A surface that mixes exposed leucines with arginines and a histidine poses a chemical problem: a binder must cover the greasy patches while leaving the charged and polar groups with partners or with water. The site here is of that kind, built largely from helices of an HxlR family transcriptional regulator from Devosiaceae, and the binder is a nanobody. All structures and outcomes below are model predictions, and none has been checked by experiment.

Target sequence, which may be one domain of the protein: MNTDALRHSNVLPGAVHDRANCPVDTAISVIAGKWKLLLLRPLYLHGPLRYNALLRLASPIAAKELTRNLHELEYAGLVKRRPQDDTNSDAYELTELGKTLEQTFRALGEFGTTYLRSRRAT

Starting nanobody, numbered sequentially rather than by an antibody scheme: QVQLVESGGGLVQPRGSLRLSCAASGFTIINYLMSWYRQAPGKEREMVSTIIVSDNSKNYSDSVKGRFTISRDNAKNTVYLHMNSLKPEDTAVYYCNAQNLLGNPWGQGTQVTVSS

Computed backbone of the complex, before any changes:
């Protein structure tokens, strides 16, 4: 896969101050969706999880959807399978890149808290 | 109504023990990651311990490892935090949390105070 494909480029044609892709847009494209944050958060909070534990935590997710989302997270380099489980190597854990999401979860949580306070009625 | 109710907090002397309970109603805990968090005055809330109720897999923060034990009782729909060898730095409001796709309810918290 060409990592410099124009539709993924940080460079926009012809702009006076270059409307390069916002890094926030990149982060959203990688972690957006109902399932991805629901899968990433327990991996951050708890540590390595087996496929069936993830399936229960994301219920009523269909197994096909769970598998697809785990593959996408692996492709993005955020999640990996444990290499040493020789009986059922279904445990998933965050990669070093995936662990950098700690500050992202913290910031999203802070915003969510602020947002909920702004909606408070007397 | 989905609800988590913590209990068991109180004032305790250093090196003492307490057991916190988190009783769930309106849902069964089997499909949840159940967690204990704590927040001391002037500090950010931090994770203390987690349990995957379905398989009893447990995790602990480094600050409590070896001193605290999380457990569950599925028949009572309850999660416990058994706290041993308590220190003044364990003083905080302790919150129970449940997480899965459908919801992320929090309890209102129970105060634990370890006298210095």
């Amino acid at each position: 896969m060409n990592t410099d494909a124009l539709r993924h480029s940080n460079v926009l044609p012809g702009a006076v101050h270059d409307r390069a892709n916002c890094p926030v847009d990149t982060a959203i494209s990688v972690i957006a969706g109902k399932w991805k944050l629901l899968l990433l958060r327990p991996l951050y909070l708890h540590g390595p999880l087996r496929y069936n534990a993830l399936l229960r935590l994301a219920s009523p997710i269909a197994a096909k959807e769970l598998t697809r989302n785990l593959h996408e997270l692996e492709y993005a380099g955020l999640v990996k399978r444990r290499p040493q489980d020789d009986t059922n190597s279904d445990a998933y854990e965050l990669t070093e890149l995936g662990k950098t999401l700690e500050q992202t979860f913290r910031a999203l949580g802070e915003f969510g808290t602020t947002y909920l306070r702004s909606r408070r009625a007397t | 109504q989905v609800q988590l109710v913590e209990s068991g907090g109180g004032l305790v002397q250093p090196r003492g023990s307490l057991r916190l309970s988190c009783a769930a109603s309106g849902f069964t805990i089997i499909n949840y990651l159940m967690s204990w968090y704590r927040q001391a005055p002037g500090k950010e809330r931090e994770m203390v311990s987690t349990i995957i109720v379905s398989d009893n897999s447990k995790n602990y923060s480094d600050s409590v490892k070896g001193r605290f034990t999380i457990s569950r009782d599925n028949a009572k729909n309850t999660v416990y935090l058994h706290m041993n060898s308590l220190k003044p730095e364990d003083t905080a409001v302790y919150y129970c949390n449940a997480q899965n796709l459908l919801g992320n309810p929090w309890g209102q918290g129970t105060q634990v105070t370890v006298s210095s």

At the start, CDR1 and CDR2 of the binder gather around target H46 and R56, CDR3 lies between target R41 and P60, and framework E44 forms a salt bridge with target R106. Each trial alters the incumbent, the best design so far. Swap positions always refer to the binder.

Trial 1 swaps N to F at position 31, L to W at position 101 and L to E at position 102. In CDR1, N31 hydrogen-bonds to target R56. In CDR3, L101 rests against target W35, L38 and A58 and shares a backbone hydrogen bond with target L57, while L102 lies on target P60. The set is expected to weaken the complex greatly. No reliable binding arrangement emerges. A lost hydrogen bond, added bulk and a charge beside proline are all possible causes.

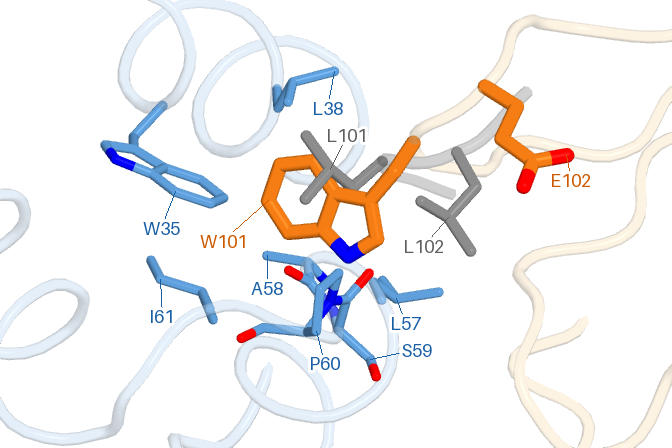
L to W at position 101 and L to E at position 102, overlaid on the earlier pose near target W35, L38 and P60, with old side chains gray, new ones orange and target residues blue. Dashes in these pictures mark polar contacts in a single prediction; the discussion ignores those that don't recur across predictions.

Trial 2 swaps I to A at position 30, T to L at position 50 and L to M at position 101. I30 only grazes target R56, T50 in CDR2 hydrogen-bonds to target H46, and L101 covers the patch around target L38. If these swaps were made, binding would probably be severely compromised. The model cannot place the variant with confidence. Leucine has no hydroxyl to offer H46, which may matter, but that swap is not isolated.

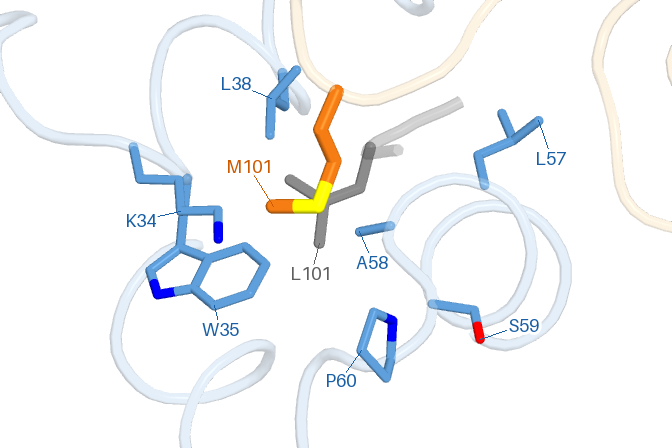
L to M at position 101, overlaid on the earlier pose near target W35, L38 and A58.

Trial 3 swaps Q to L at position 99, N to T at position 100 and L to F at position 101, all in CDR3. Q99 lies against target R41 and hydrogen-bonds to it, N100 rests on target L57, and L101 on target W35, L38 and A58. If tested, the variant should come out far behind the incumbent. Its placement is uncertain. Removing a polar partner for R41 while reshaping the loop may be too disruptive.

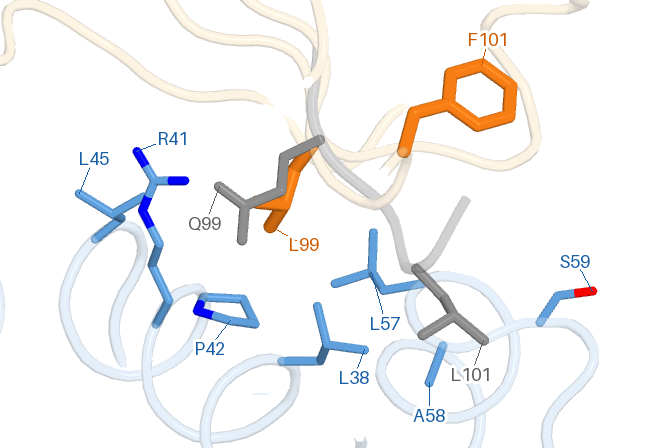
L to F at position 101 and Q to L at position 99, overlaid on the earlier pose near target L38, R41 and L57.

Trial 4 swaps L to I at position 101, where leucine meets target W35, L38 and A58. The change is predicted to be roughly neutral for binding, and the incumbent stays. Isoleucine keeps those contacts and the backbone bond to target L57, so moving the branch of an equally large, nonpolar side chain seems to matter little.

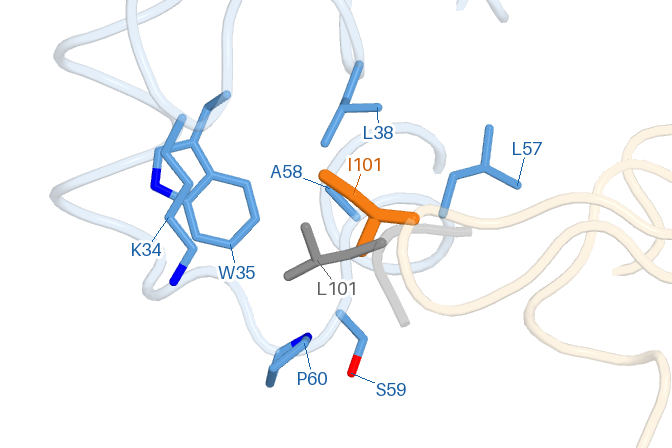
L to I at position 101, beside target W35, L38, L57 and A58.

Trial 5 swaps N to T at position 104, a CDR3 residue that just brushes target R41. This is expected to leave the complex essentially unchanged, and the swap is not kept. Threonine makes no lasting contact with the target, which suggests that the position is peripheral.

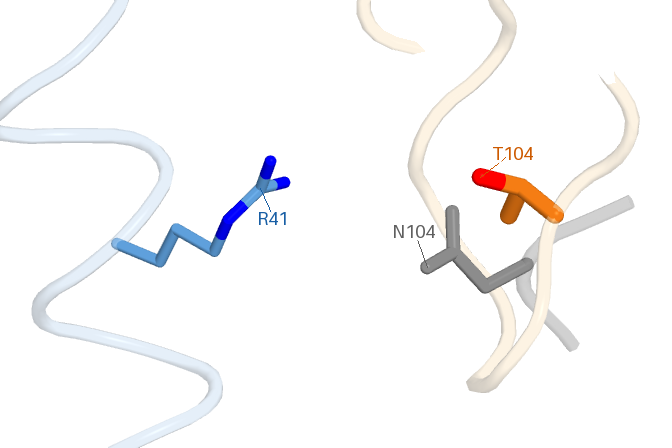
N to T at position 104, near target R41.

Trial 6 swaps L to T at position 102, where leucine lies on target P60. If this swap were made, binding would probably be improved, and the variant becomes the incumbent. Threonine has no persistent target contact, so the contacts do not explain the gain. A smaller, more polar residue may simply suit an exposed part of the loop.

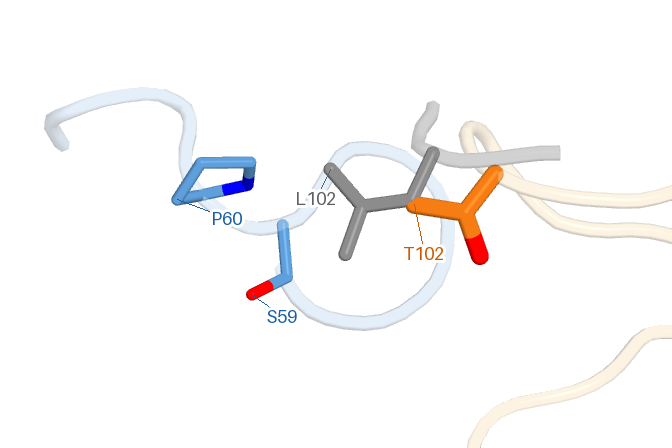
L to T at position 102, near target S59 and P60.

Trial 7 swaps S to T at position 54, a CDR2 residue that sits against target R56. If tested, it should come out behind the incumbent. Threonine still touches R56, but the hydrogen bond from binder N31 to that arginine disappears. The added methyl group may disturb how the two loops share R56 in this design.

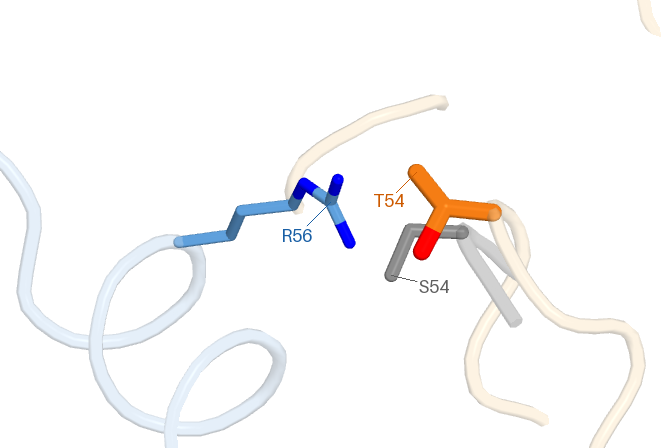
S to T at position 54, beside target R56.

Trial 8 swaps T to S at position 50, where threonine both hydrogen-bonds to target H46 and packs against it. The change is predicted to hurt binding. Serine keeps the hydrogen bond but gives up the packing, and binder L33 loses touch with target P42. The methyl group of threonine appears to help seat the histidine.

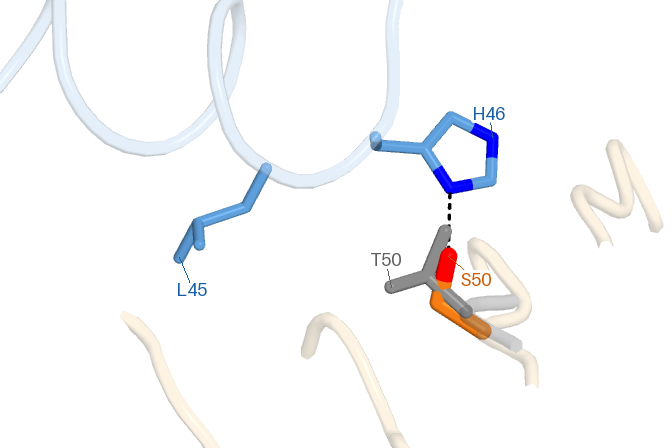
T to S at position 50, beside target L45 and H46.

Trial 9 swaps Y to Q at position 32, I to V at position 52 and L to E at position 101. Y32 skims target L57, I52 packs against target H46 and L49, and L101 faces target W35, L38 and A58. The combination is expected to weaken the complex sharply. The model finds no dependable fit. A carboxylate facing a nonpolar patch is a plausible cost, as is thinner packing at position 52.

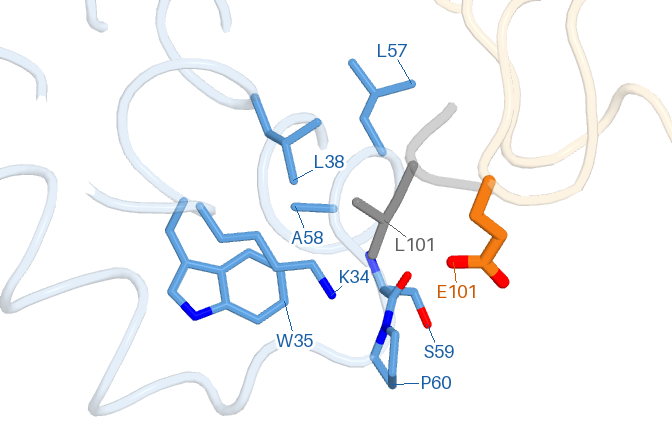
L to E at position 101, overlaid on the earlier pose near target W35, L38 and A58.

Trial 10 swaps L to W at position 33, a CDR1 residue that starts out against target P42 and H46. If this swap were made, binding would probably be badly compromised. No convincing complex is obtained. The position lies amid the contacts to the target helix, and an indole ring is probably too large for the space.

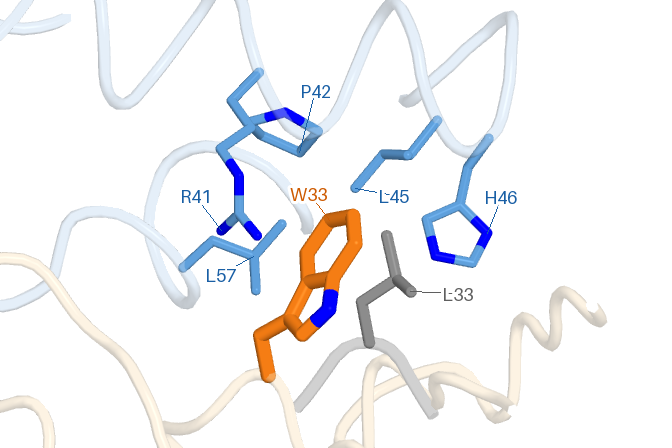
L to W at position 33, near target P42, L45, H46 and L57.

Trial 11 swaps L to S at position 101, replacing the side chain that spans target W35, L38 and A58. If tested, it should come out far ahead of the incumbent, and it takes over that role. Serine gives up W35 and L38, keeps A58 and the backbone bond to L57, and adds a hydrogen bond to the backbone of target S59. The new bond may contribute, and a small side chain may also let the loop settle more easily against the target backbone.

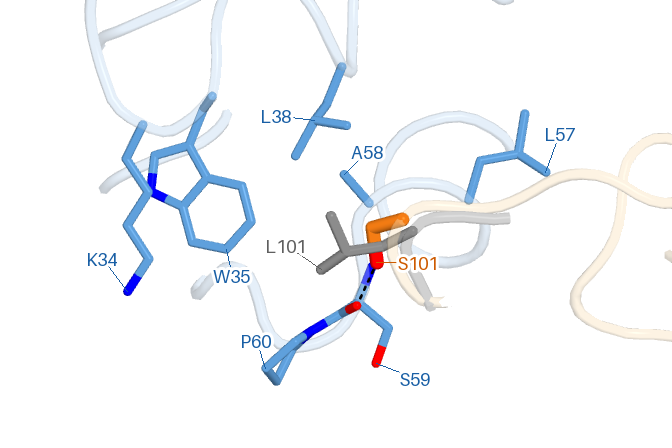
L to S at position 101, beside target L57, A58 and S59.

Trial 12 swaps T to V at position 50, whose hydroxyl bonds to target H46. The change is predicted to hurt binding severely, and the variant has no well-defined placement. Valine has nearly the shape of threonine but cannot make that bond. Set beside the milder loss with serine, this suggests that the hydroxyl matters most and the methyl group adds to it.

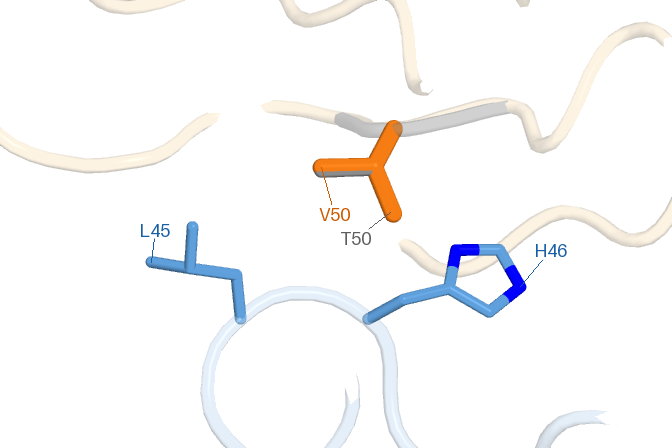
T to V at position 50, overlaid on the earlier pose near target L45 and H46.

Trial 13 swaps S to T at position 54, Q to E at position 99 and S to A at position 101. S54 touches target R56, Q99 now only packs against target R41, and S101 touches target A58 and bonds to the backbone of L57 and S59. The set is expected to strengthen the complex, and all three swaps pass into the new incumbent. E99 adds a salt bridge to R41, and T54 stays on R56. A101 loses the S59 bond but keeps its other contacts and reaches target L38. Binder N59 shifts its hydrogen bond from the backbone of target H46 to that of L45. Charge pairing is an attractive explanation, but no swap can be credited separately, and T54 alone was unfavorable earlier.

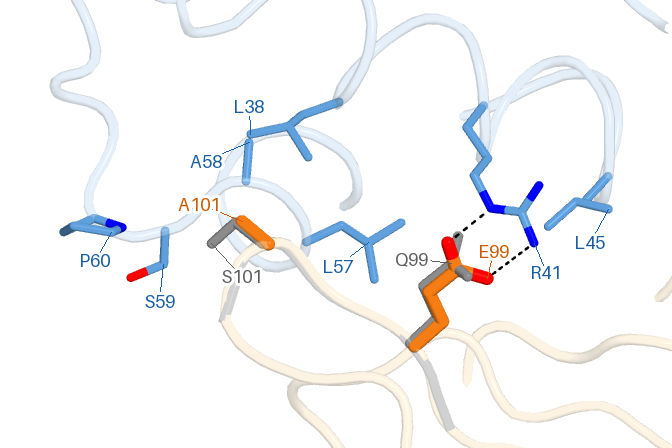
S to A at position 101 and Q to E at position 99, beside target L38, R41, L57 and A58.

Trial 14 swaps Y to S at position 32, I to S at position 51 and N to E at position 100. Y32 and I51 make only glancing contact with target L57 and H46, respectively, while N100 rests on L57. If these swaps were made, binding would probably be heavily compromised. The model settles on no clear arrangement. The two large residues may support the binder's own loops, and a charge next to L57 may be unwelcome.

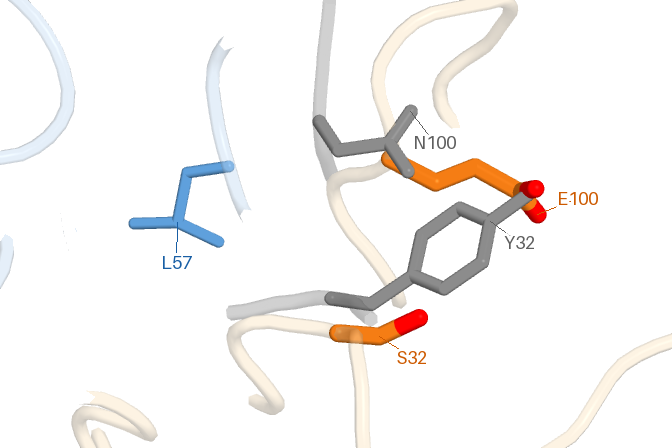
N to E at position 100 and Y to S at position 32, overlaid on the earlier pose near target L57.

Trial 15 swaps N to R at position 31, I to V at position 52 and S to R at position 57. N31 hydrogen-bonds to target R56, I52 covers target H46 and L49, and S57 in CDR2 hydrogen-bonds to H46. If tested, the variant should fall far behind the incumbent. No new contacts can be assigned reliably. Long cations replace short polar groups at a site already rich in arginine, so repulsion and crowding are both plausible.

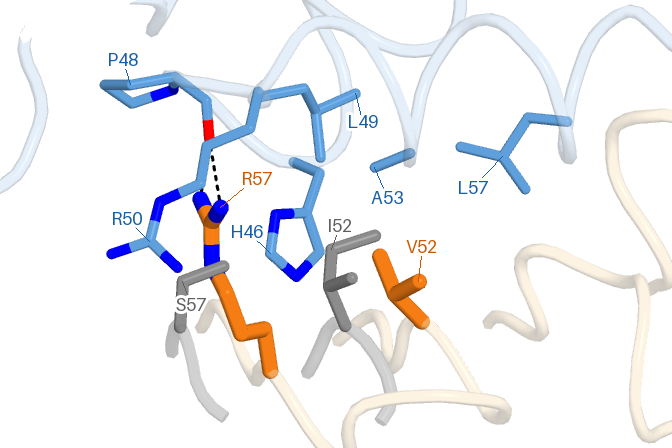
I to V at position 52 and S to R at position 57, near target H46, L49 and R50.

Trial 16 swaps N to F at position 100, where asparagine lies against target L57. The change is predicted to hurt binding greatly. The ring packs on target L38 and P42 instead, and binder E99 trades its packing on target R41 for L45. Binder A101 loses its backbone bond to L57, and binder N31 its bond to target R56. The new nonpolar contacts seem to come at the price of pulling CDR3 out of register.

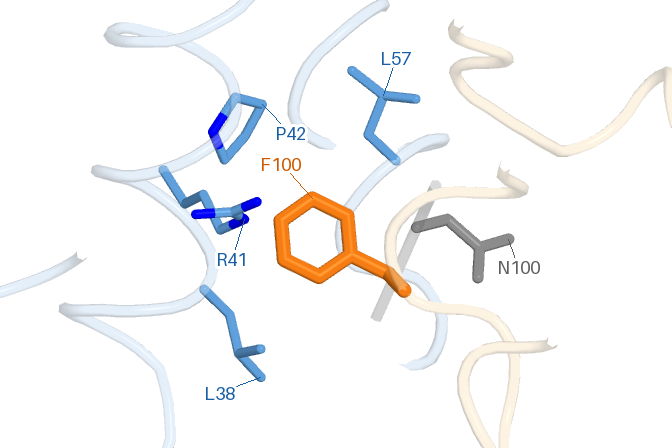
N to F at position 100, among target L38, R41, P42 and L57.

Trial 17 swaps I to V at position 30, I to W at position 52 and S to A at position 57. I30 is at the fringe of target R56, I52 rests on target H46 and L49, and S57 hydrogen-bonds to H46. The set is expected to weaken the complex drastically. The variant cannot be docked with any certainty. Tryptophan may crowd the histidine while alanine deprives it of a partner, though the effects cannot be separated.

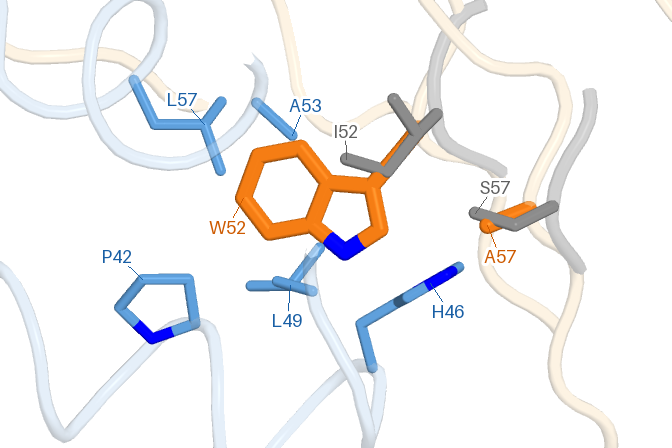
I to W at position 52 and S to A at position 57, overlaid on the earlier pose near target H46, L49 and A53.

Trial 18 swaps I to T at position 51, N to H at position 100 and A to S at position 101. I51 has marginal contact with target H46, N100 lies on target L57, and A101 touches target L38 and A58 and bonds to the L57 backbone. If these swaps were made, binding would probably be seriously compromised. No trustworthy complex results. Serine at position 101 did well earlier, so suspicion falls more on the other two swaps.

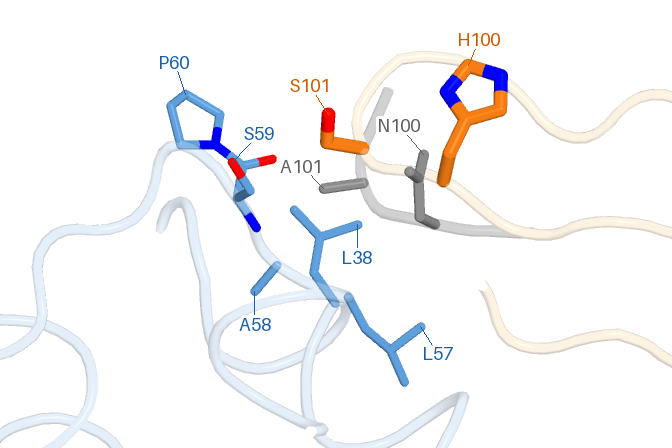
A to S at position 101 and N to H at position 100, overlaid on the earlier pose near target L38, L57 and A58.

The best design overall is that of trial 13, which differs from the start in carrying T54, E99, A101 and T102. Its interface is modelled with confidence, and it is predicted to bind far better than the starting nanobody.

Final sequence: QVQLVESGGGLVQPRGSLRLSCAASGFTIINYLMSWYRQAPGKEREMVSTIIVTDNSKNYSDSVKGRFTISRDNAKNTVYLHMNSLKPEDTAVYYCNAENATGNPWGQGTQVTVSS

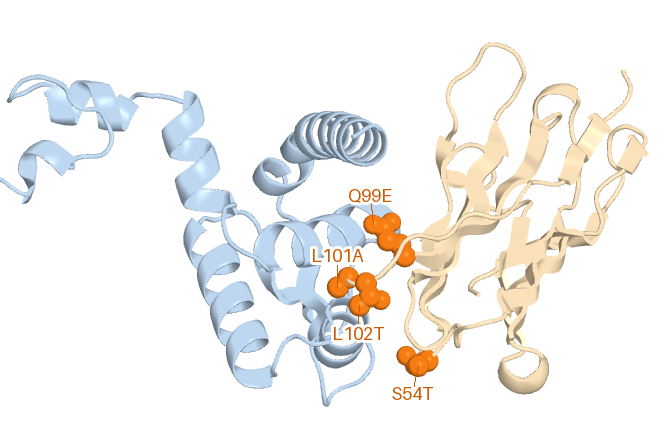
The whole final complex, with the target pale blue, the binder pale orange and side chains that differ from the start as orange spheres.

The predictions favor a binder that surrounds target H46 with compact side chains. Threonine at position 50 supplies a hydroxyl and a methyl group, S57 and N59 add polar contacts, and L33 and I52 provide aliphatic packing. The target's arginines are met by polar or acidic partners: binder N31 for R56, E99 for R41 and E44 for R106. In CDR3, the models favor a small residue at position 101, serine or alanine, with its backbone bonded to target L57, flanked by asparagine at position 100 and threonine at position 102. They argue against large aromatic rings at positions 33 and 100 and against losing the hydroxyl at position 50. Less certainly, since these swaps come only in combination, they also disfavor added arginines and the replacement of I51 or I52.